# Substitutions in a minibinder against a Natrialbaceae flagellin

The target is a flagellin from the archaeal family Natrialbaceae, and the sequence used may represent one domain of it.

Target sequence: MPIPGYDSGTVAEFTLERSGARLDVVAGVVPEHVGLEPAAVDPPAGALSNPVDLVGVDDLRALEAIRVELVYDPTGLPPGASPTDVAVGVETDDGWSPLRSAVDLEETTVTAVSNDRPPGSTVVAIHDETAGEPA

Starting minibinder, 87 residues: QRYRRLFDKPVIIKFGGEDRPYYLAMDDDGNIVLVDKNDEPFENPDNFELMFILRDEESGTIIAIIFDEDGKIKVFIAKFKPIKKIQ

The predicted pose of the binder on its target:
């Protein structure tokens, strides 16, 4: 008897070494053109990495999860910031929006996982100013 | 709760710079969980969306373990694929 809760699907893993970016996708169908490219946009002020395009993510079928991991430059954090005040930012019509992120201080990577398509396709590591808000 | 381990390779989860192994398992109700060596479940009380990938070259499989925003855990099993490296 198969074990309940197992499903078949596609797990696709991508790296873009020059930008320190990794994309991991779990979906029913991952078209061949899905991947990573350096983004043409200028980075936002205070960006901690180069922007990266998540190519073709709108064409994923039966998406279960996307994981984005970015190597970031911790020396770009402003004085007084917590070393963990880093998020994966996604470009939207309203500017750069932080995704819920986890920081690995040893590898200087920031990771965001989403069960849904992100609200945009260009990502960059940013200082998450909202992490230090009300106490 | 009793747990039946489903796979012999652990997921390595980092806690404050310390690596902890967790094993994919099933409880008595048929739910997928991650448990440590003492059969204590991995706790995700804030429902972080998480993804863990296990590779088994011997069987040629990849196992993806997904924690969703509702606190559910899903497991996907796929054929081994090389990482697509982009220059």
């Amino acid at each position: 008897m198969p074990i309940p809760g197992y499903d078949s699907g596609t797990v696709a893993e991508f790296t873009l070494e020059r930008s320190g970016a990794r994309l991991d996708v779990v979906a029913g169908v991952v078209p061949e053109h899905v991947g990573l490219e350096p983004a043409a946009v200028d980075p936002p002020a205070g960006a901690l990495s180069n922007p990266v395009d998540l190519v073709g993510v709108d064409d994923l079928r039966a998406l279960e999860a996307i994981r984005v991991e970015l190597v970031y430059d911790p020396t770009g954090l402003p004085p007084g910031a917590s070393p963990t005040d880093v998020a994966v930012g996604v470009e939207t019509d309203d500017g750069w929006s932080p995704l819920r992120s986890a920081v690995d201080l040893e590898e200087t990577t920031v990771t965001a996982v989403s069960n849904d398509r992100p609200p945009g396709s260009t990502v960059v590591a940013i200082h998450d100013e909202t992490a230090g808000e009300p106490a | 709760q009793r747990y039946r381990r489903l796979f012999d390779k652990p997921v390595i989860i980092k806690f404050g710079g310390e690596d902890r192994p967790y094993y994919l398992a099933m409880d008595d109700d048929g739910n997928i969980v991650l448990v440590d060596k003492n059969d204590e479940p991995f706790e995700n009380p804030d429902n972080f969306e998480l993804m863990f990938i296990l590779r088994d070259e011997e069987s040629g499989t990849i196992i993806a373990i997904i924690f969703d925003e509702d606190g559910k855990i899903k497991v996907f099993i796929a054929k081994f694929k090389p990482i697509k490296k982009i220059q």

The site spans the target's N-terminal loop (Ile3 to Asp7), the stretch from Val11 to Glu17, and a sheet surface bearing Val26, Ala65 and Val113. Acidic target residues, including Glu64, Asp104 and Glu106, also meet the binder.

All structures and effects on binding are computed predictions rather than measurements. Each mutant is made from the incumbent, the best design so far, and compared with it. Residues belong to the binder unless identified as the target's.

## 1. Ala64Gly/Phe67Gln

Introducing Ala64Gly/Phe67Gln gives a large decline in predicted binding, and the starting design stays. Ala64 lies at the edge of contact with target Val11 and Val26, as does Phe67 with target Asn115. The mutant cannot be placed reliably on the target. Such marginal contacts do not explain this, although glycine may destabilize the binder strand.

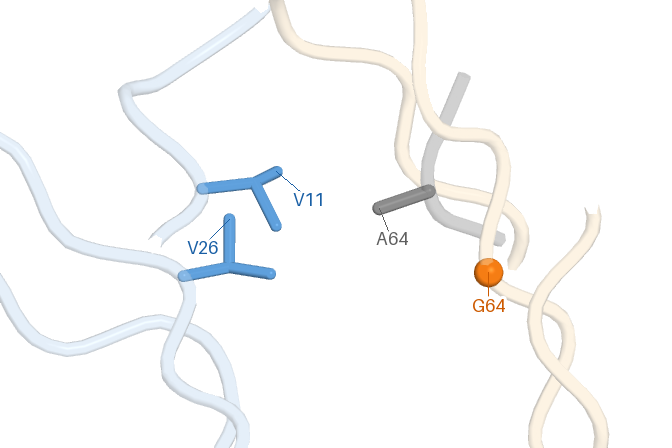
Ala64Gly near target Val11 and Val26, with the old side chain gray, the new one orange and target residues blue. Here and below, any dashes link polar atoms that lie close in one sampled model; the text follows the consensus of the predictions, so the two can differ.

## 2. Glu49Gln/Met51Trp/Lys84Met

Relative to the incumbent, Glu49Gln/Met51Trp/Lys84Met greatly weakens the modelled association and is discarded. In the incumbent, Glu49 rests on target Val113 and Asn115, Met51 sits among target Val26, Ala65, Ile66 and Arg67, and Lys84 pairs with the backbone of target Glu13 and Thr15. The mutant yields no dependable complex. Tryptophan may be too bulky for the methionine's site, but its effect is not isolated.

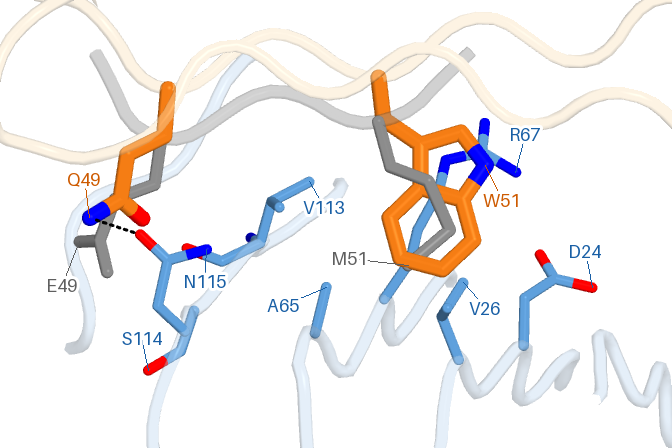
Met51Trp and Glu49Gln with target Val26, Ala65, Arg67, Val113 and Asn115.

## 3. Lys14Arg/Ala78Ser/Ile86Tyr

Given Lys14Arg/Ala78Ser/Ile86Tyr, binding is expected to improve, and this mutant becomes the incumbent. Arg14 preserves the salt bridges to target Asp104 and Glu106, and Ser78 still lies against target Val11. Tyr86, in the binder's last strand, keeps the backbone pairing and the contacts with target Phe14, Leu16 and Leu36, and adds target Gly35. Its ring plausibly covers this hydrophobic patch more fully, though any of the substitutions could contribute.

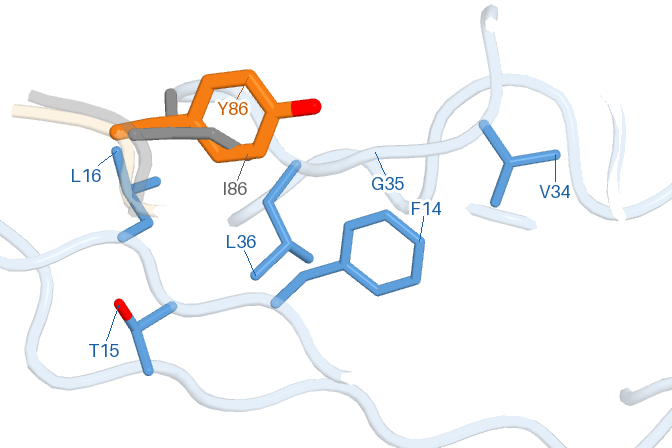
Ile86Tyr with target Phe14, Leu16, Gly35 and Leu36.

## 4. Ile62Ser/Ile77Val/Gln87Asn

Introducing Ile62Ser/Ile77Val/Gln87Asn brings no appreciable shift in predicted binding, so the incumbent stands. Ser62 still meets target Val11. Val77 no longer reaches target Ile3 but retains contact with target Tyr6 and backbone pairing with target Asp7, while residue 87 remains peripheral. Neither isoleucine appears essential.

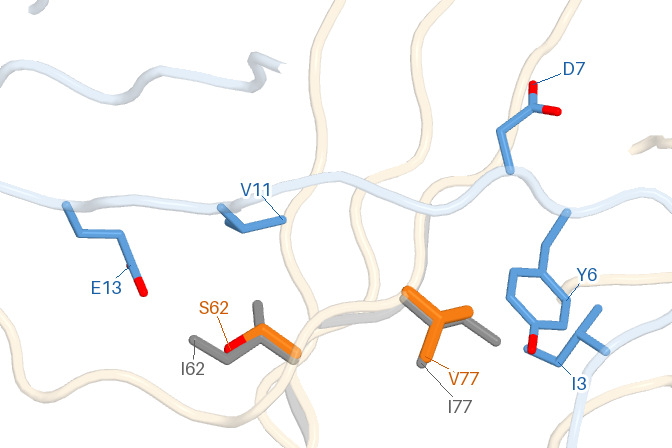
Ile77Val and Ile62Ser with target Ile3, Tyr6, Asp7 and Val11.

## 5. Glu49Pro/Lys74Pro/Ile83Val

Compared with the incumbent, Glu49Pro/Lys74Pro/Ile83Val weakens the computed association and is not kept. Pro49 loses the hydrogen bond to target Asn115, and Pro74 loses the salt bridge to target Glu64. Val83 maintains contact with target Glu13 and Phe14. The prolines are therefore the likelier cause, particularly as position 74 lies in a strand, which proline tends to distort.

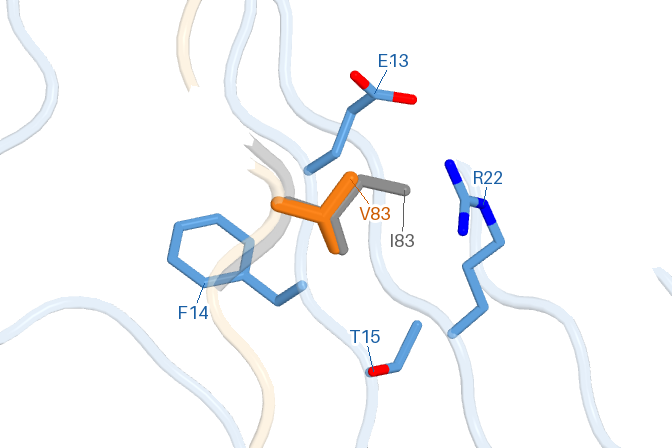
Ile83Val with target Glu13, Phe14, Thr15 and Arg22.

## 6. Leu6Trp/Lys85Asn/Tyr86Asn

With Leu6Trp/Lys85Asn/Tyr86Asn, expected binding is diminished, and the incumbent remains. Trp6 touches target Ile3 but gives up target Pro4. Asn85 gains hydrogen bonds to target Thr15 and Glu17, whereas Asn86 loses the ring's packing against target Phe14, Leu16 and Leu36. The new polar contacts apparently do not compensate for the lost hydrophobic ones.

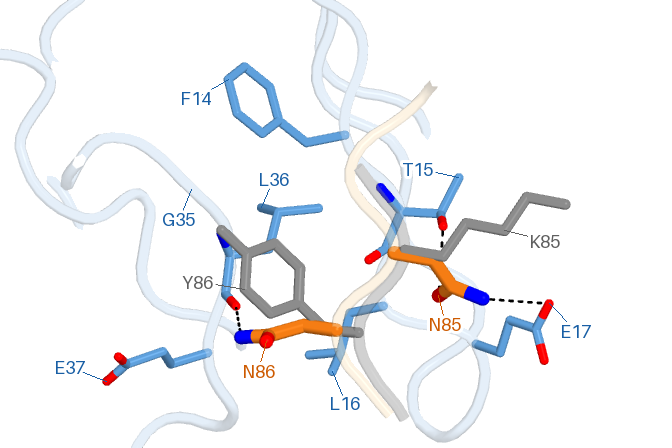
Tyr86Asn and Lys85Asn with target Phe14, Thr15, Leu16, Glu17 and Leu36.

## 7. Asp68Glu/Ile77Arg

Introducing Asp68Glu/Ile77Arg produces a steep decline in predicted binding, and the pair is dropped. Asp68 only grazes target Asn115, while Ile77 lies against target Ile3 and Tyr6. No reliable bound arrangement emerges for the mutant. A long, charged arginine may suit this nonpolar part of the target loop poorly, although Glu68 could share responsibility.

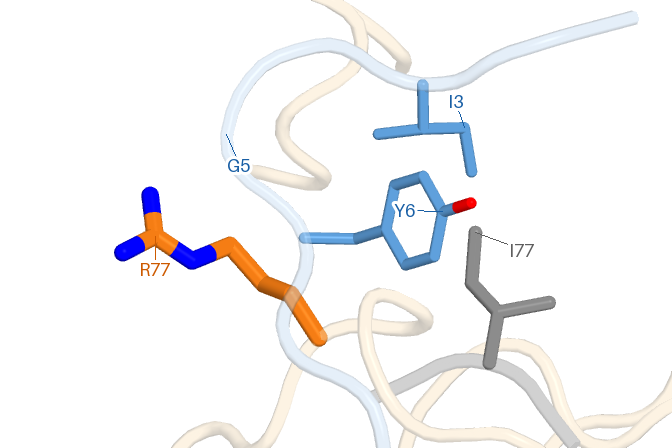
Ile77Arg, overlaid on the incumbent's pose, with target Ile3, Gly5 and Tyr6.

## 8. Phe48Gln/Ile62Ala/Ile73Val

Relative to the incumbent, Phe48Gln/Ile62Ala/Ile73Val leaves the modelled association essentially unchanged and is not adopted. Gln48 stays against target Arg100 but loses target Glu133. Ala62 still contacts target Val11, and residue 73 makes no persistent contact in either form. Large hydrophobic side chains seem dispensable at 48 and 62.

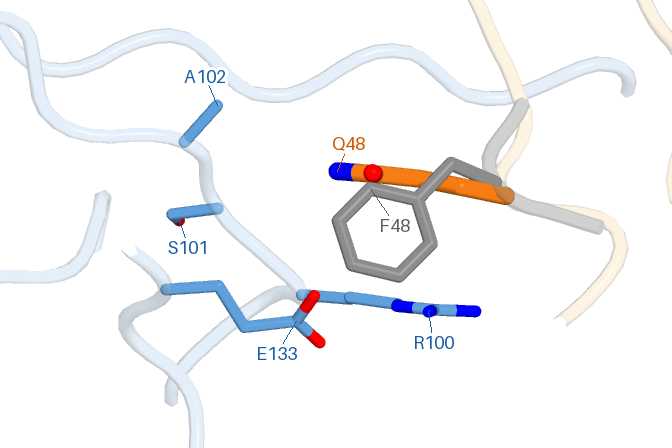
Phe48Gln with target Arg100, Ser101, Ala102 and Glu133.

## 9. Glu49Gln/Ala64Ile/Lys74Ile

Given Glu49Gln/Ala64Ile/Lys74Ile, binding is expected to be greatly diminished, and the mutant is set aside. Gln49 still engages target Val113 and Asn115, but Ile74 cannot form the salt bridge to target Glu64. Ile64 now presses on target Val11 and Val26, while Met51 loses target Val26 and Ile53 loses target Glu13. Added bulk at 64 may displace these neighbours, compounding the loss of charge pairing.

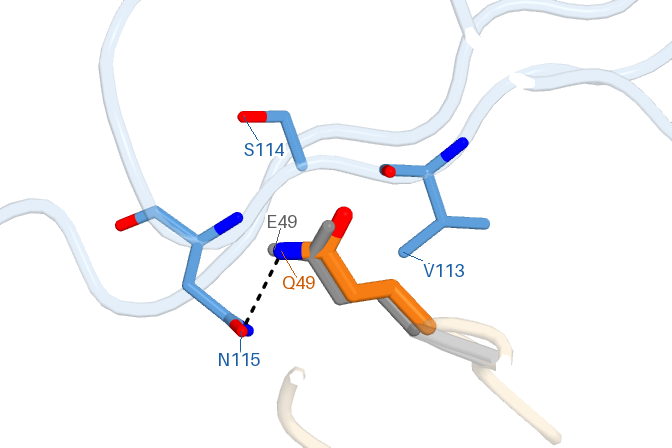
Glu49Gln with target Val113, Ser114 and Asn115.

## 10. Pro82Arg/Lys84Asn/Gln87Trp

Introducing Pro82Arg/Lys84Asn/Gln87Trp leads to a large fall in predicted binding, leaving the incumbent in place. Arg82 gains a salt bridge to target Glu13, and Trp87 remains marginal. Asn84, however, loses backbone pairing with target Glu13 and Thr15, along with contacts to target Phe14 and Glu32. Tyr86 also leaves target Phe14, suggesting that the binder's last strand has loosened.

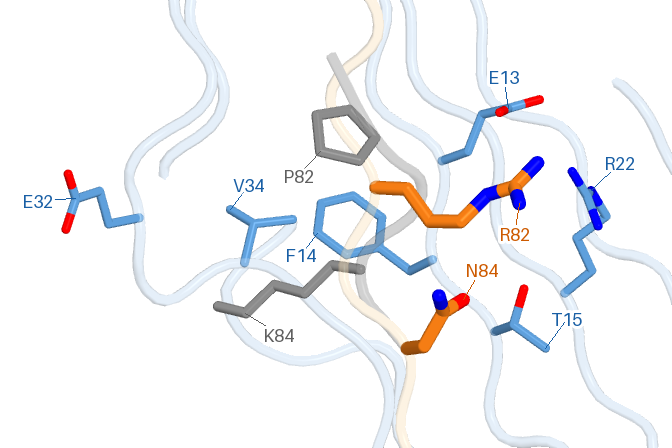
Lys84Asn and Pro82Arg with target Glu13, Phe14, Thr15 and Glu32.

## 11. Met51Ile/Ile63Val

Against the incumbent, Met51Ile/Ile63Val sharply weakens the computed association and is rejected. Ile51 keeps the backbone hydrogen bond to target Arg67 but no longer reaches target Asp24 or Val26. Val63 draws back from target Ile3, and Glu49 trades target Val113 and Asn115 for a salt bridge to target Arg67. Methionine's unbranched reach may fit this sheet better, though the shortening at 63 could also matter.

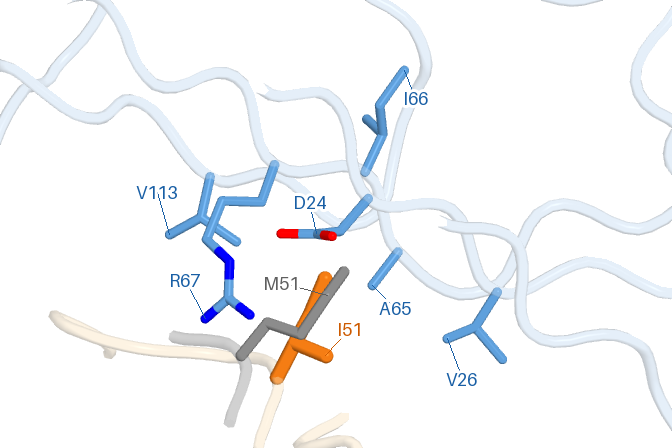
Met51Ile with target Asp24, Val26, Ala65, Ile66, Arg67 and Val113.

## 12. Ile53Val/Pro82Asp/Lys84Ala

With Ile53Val/Pro82Asp/Lys84Ala, expected binding is much diminished, and the incumbent is retained. Val53 keeps target Asp24 but loses target Glu13, and Asp82, like the proline, makes little contact. Ala84 loses the pairing with target Glu13 and Thr15, as Asn84 does. This recurrence suggests that the lysine side chain helps position its own backbone for hydrogen bonding.

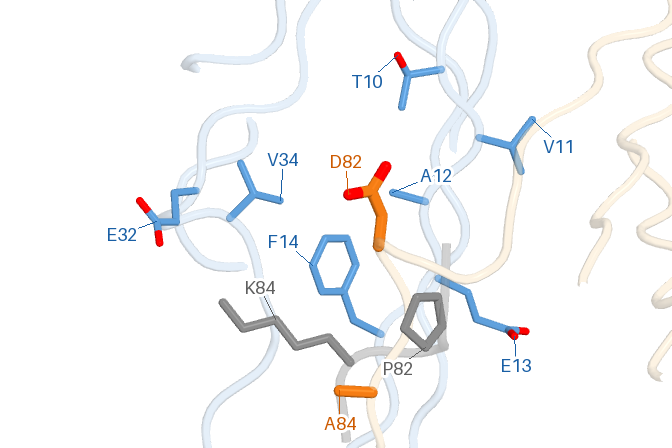
Lys84Ala and Pro82Asp with target Val11, Ala12, Glu13, Phe14 and Glu32.

## 13. Gly17Lys/Met26Phe/Tyr86Trp

Introducing Gly17Lys/Met26Phe/Tyr86Trp causes a large decline in predicted binding, and none is carried forward. Residue 17 stays at the fringe of target Glu106, and Phe26 reaches target Ile3 as well as Pro4. Trp86 holds target Leu16 and Leu36 but loses target Phe14 and Gly35 and the backbone pairing with target Thr15 and Glu17. The larger ring may push the strand out of position.

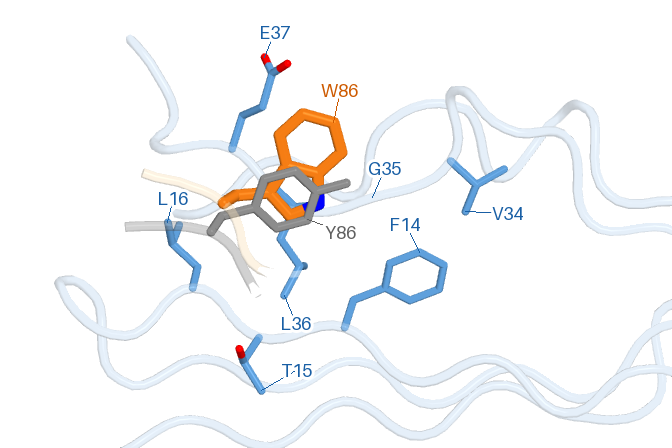
Tyr86Trp with target Phe14, Thr15, Leu16, Gly35 and Leu36.

## 14. Ile32Tyr/Phe76Val

Relative to the incumbent, Ile32Tyr/Phe76Val strengthens the modelled association, and the mutant takes its place. Ile32 only brushes target Pro4, whereas Tyr32 lies against target Ile3 and hydrogen bonds to the backbone of target Pro4, Gly5 and Tyr6. Val76 keeps target Val26 and exchanges target Asp7 and Glu64 for target Gly9.

Nearby, Ile77 gains backbone pairing with target Gly9, and Ser78 bonds to the backbone of target Val11. Tyrosine may anchor the target loop while the smaller valine lets the backbones approach, but their contributions are not separated.

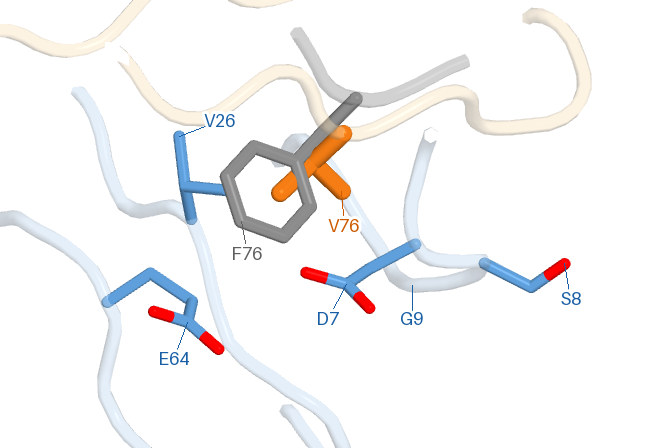
Phe76Val with target Asp7, Gly9, Val26 and Glu64.

## 15. Glu49Ile/Gln87Asn

Given Glu49Ile/Gln87Asn, binding is expected to be about the same, so the incumbent stays. Ile49 gives up the hydrogen bond to target Asn115 but lies along target Val113, Ser114 and Asn115. Asn87 adds a backbone hydrogen bond to target Arg18. Position 49 appears not to need a charge.

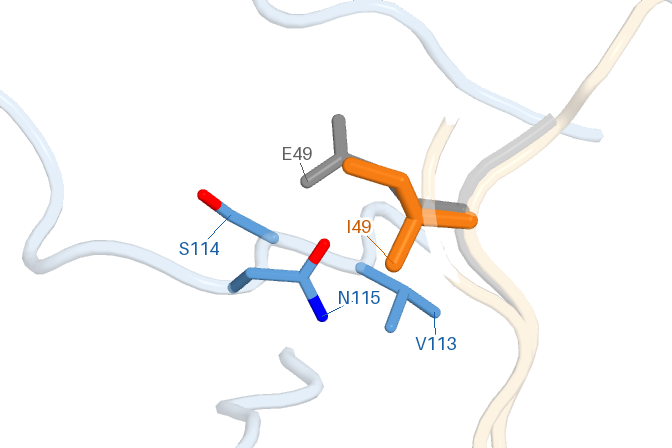
Glu49Ile with target Val113, Ser114 and Asn115.

## 16. Tyr32Lys/Lys74Phe

Introducing Tyr32Lys/Lys74Phe gives a decline in predicted binding, and the pair is discarded. Lys32 engages only target Gly5, forfeiting the tyrosine's wider hold on the loop. Phe74 loses the salt bridge to target Glu64, and Ile77 no longer pairs with target Gly9. Either substitution could account for the decline.

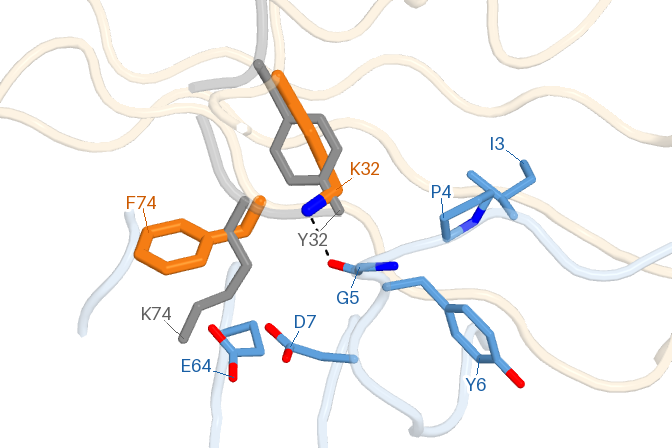
Tyr32Lys and Lys74Phe with target Ile3, Pro4, Gly5, Tyr6 and Glu64.

## 17. Phe48Arg/Ile77Gln

Compared with the incumbent, Phe48Arg/Ile77Gln does not appreciably alter the computed association and is not adopted. Arg48 forms a salt bridge to target Glu133 but brings positive charge beside target Arg100, effects that may cancel. Gln77 keeps target Tyr6 and Asp7, loses pairing with target Gly9, and gains contact with target Pro2 and a hydrogen bond to the backbone of target Ile3. A neutral polar residue thus seems acceptable at 77.

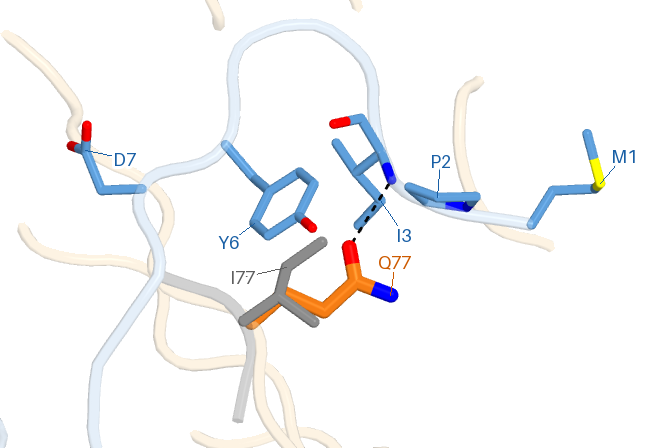
Ile77Gln with target Pro2, Ile3, Tyr6 and Asp7.

## The best design and what the target favors

Mutant 14 is the best design overall. It carries Lys14Arg/Ile32Tyr/Phe76Val/Ala78Ser/Ile86Tyr and is predicted to bind far better than the starting design.

Final sequence: QRYRRLFDKPVIIRFGGEDRPYYLAMDDDGNYVLVDKNDEPFENPDNFELMFILRDEESGTIIAIIFDEDGKIKVVISKFKPIKKYQ

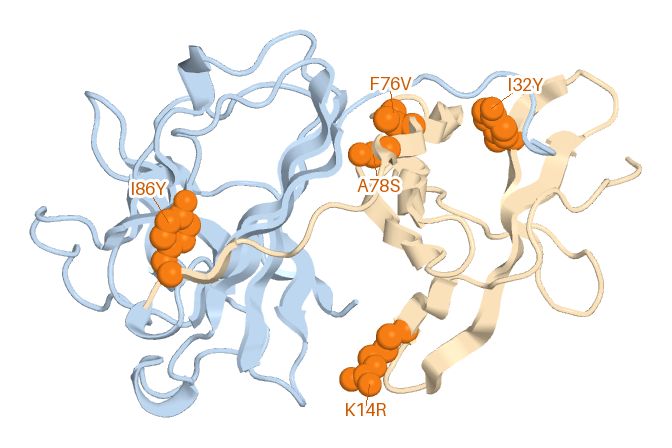
The final complex, with the target pale blue, the binder pale orange and side chains that differ from the start as orange spheres.

The predictions favor a binder that pairs its backbone with the target's N-terminal region: positions 75 and 77 with target Asp7 and Gly9, and positions 84 and 86 with target Glu13, Thr15 and Glu17. Because every mutant combines substitutions, individual side-chain preferences are inferred.

Tyrosine suits position 86, over target Phe14, Leu16 and Leu36, and position 32, where it offers packing and hydrogen bonding to the target loop. Compact Val76 and Ser78 accompany the more extensive backbone pairing. Near target Val26, the preference is for flexible methionine at 51 and small alanine at 64. Positive side chains at 14, 74 and 84 complement target Asp104 and Glu106, Glu64, and Glu32, respectively.

There is latitude elsewhere: glutamine or arginine at 48, isoleucine at 49, serine or alanine at 62, and valine or glutamine at 77. The predictions disfavor mutants that replace Met51, Ala64, Lys74 or Lys84, or that place arginine at 77, lysine at 32, or asparagine or tryptophan at 86. They also argue against adding a peripheral hydrogen bond or salt bridge at the expense of the last strand's backbone pairing and hydrophobic packing.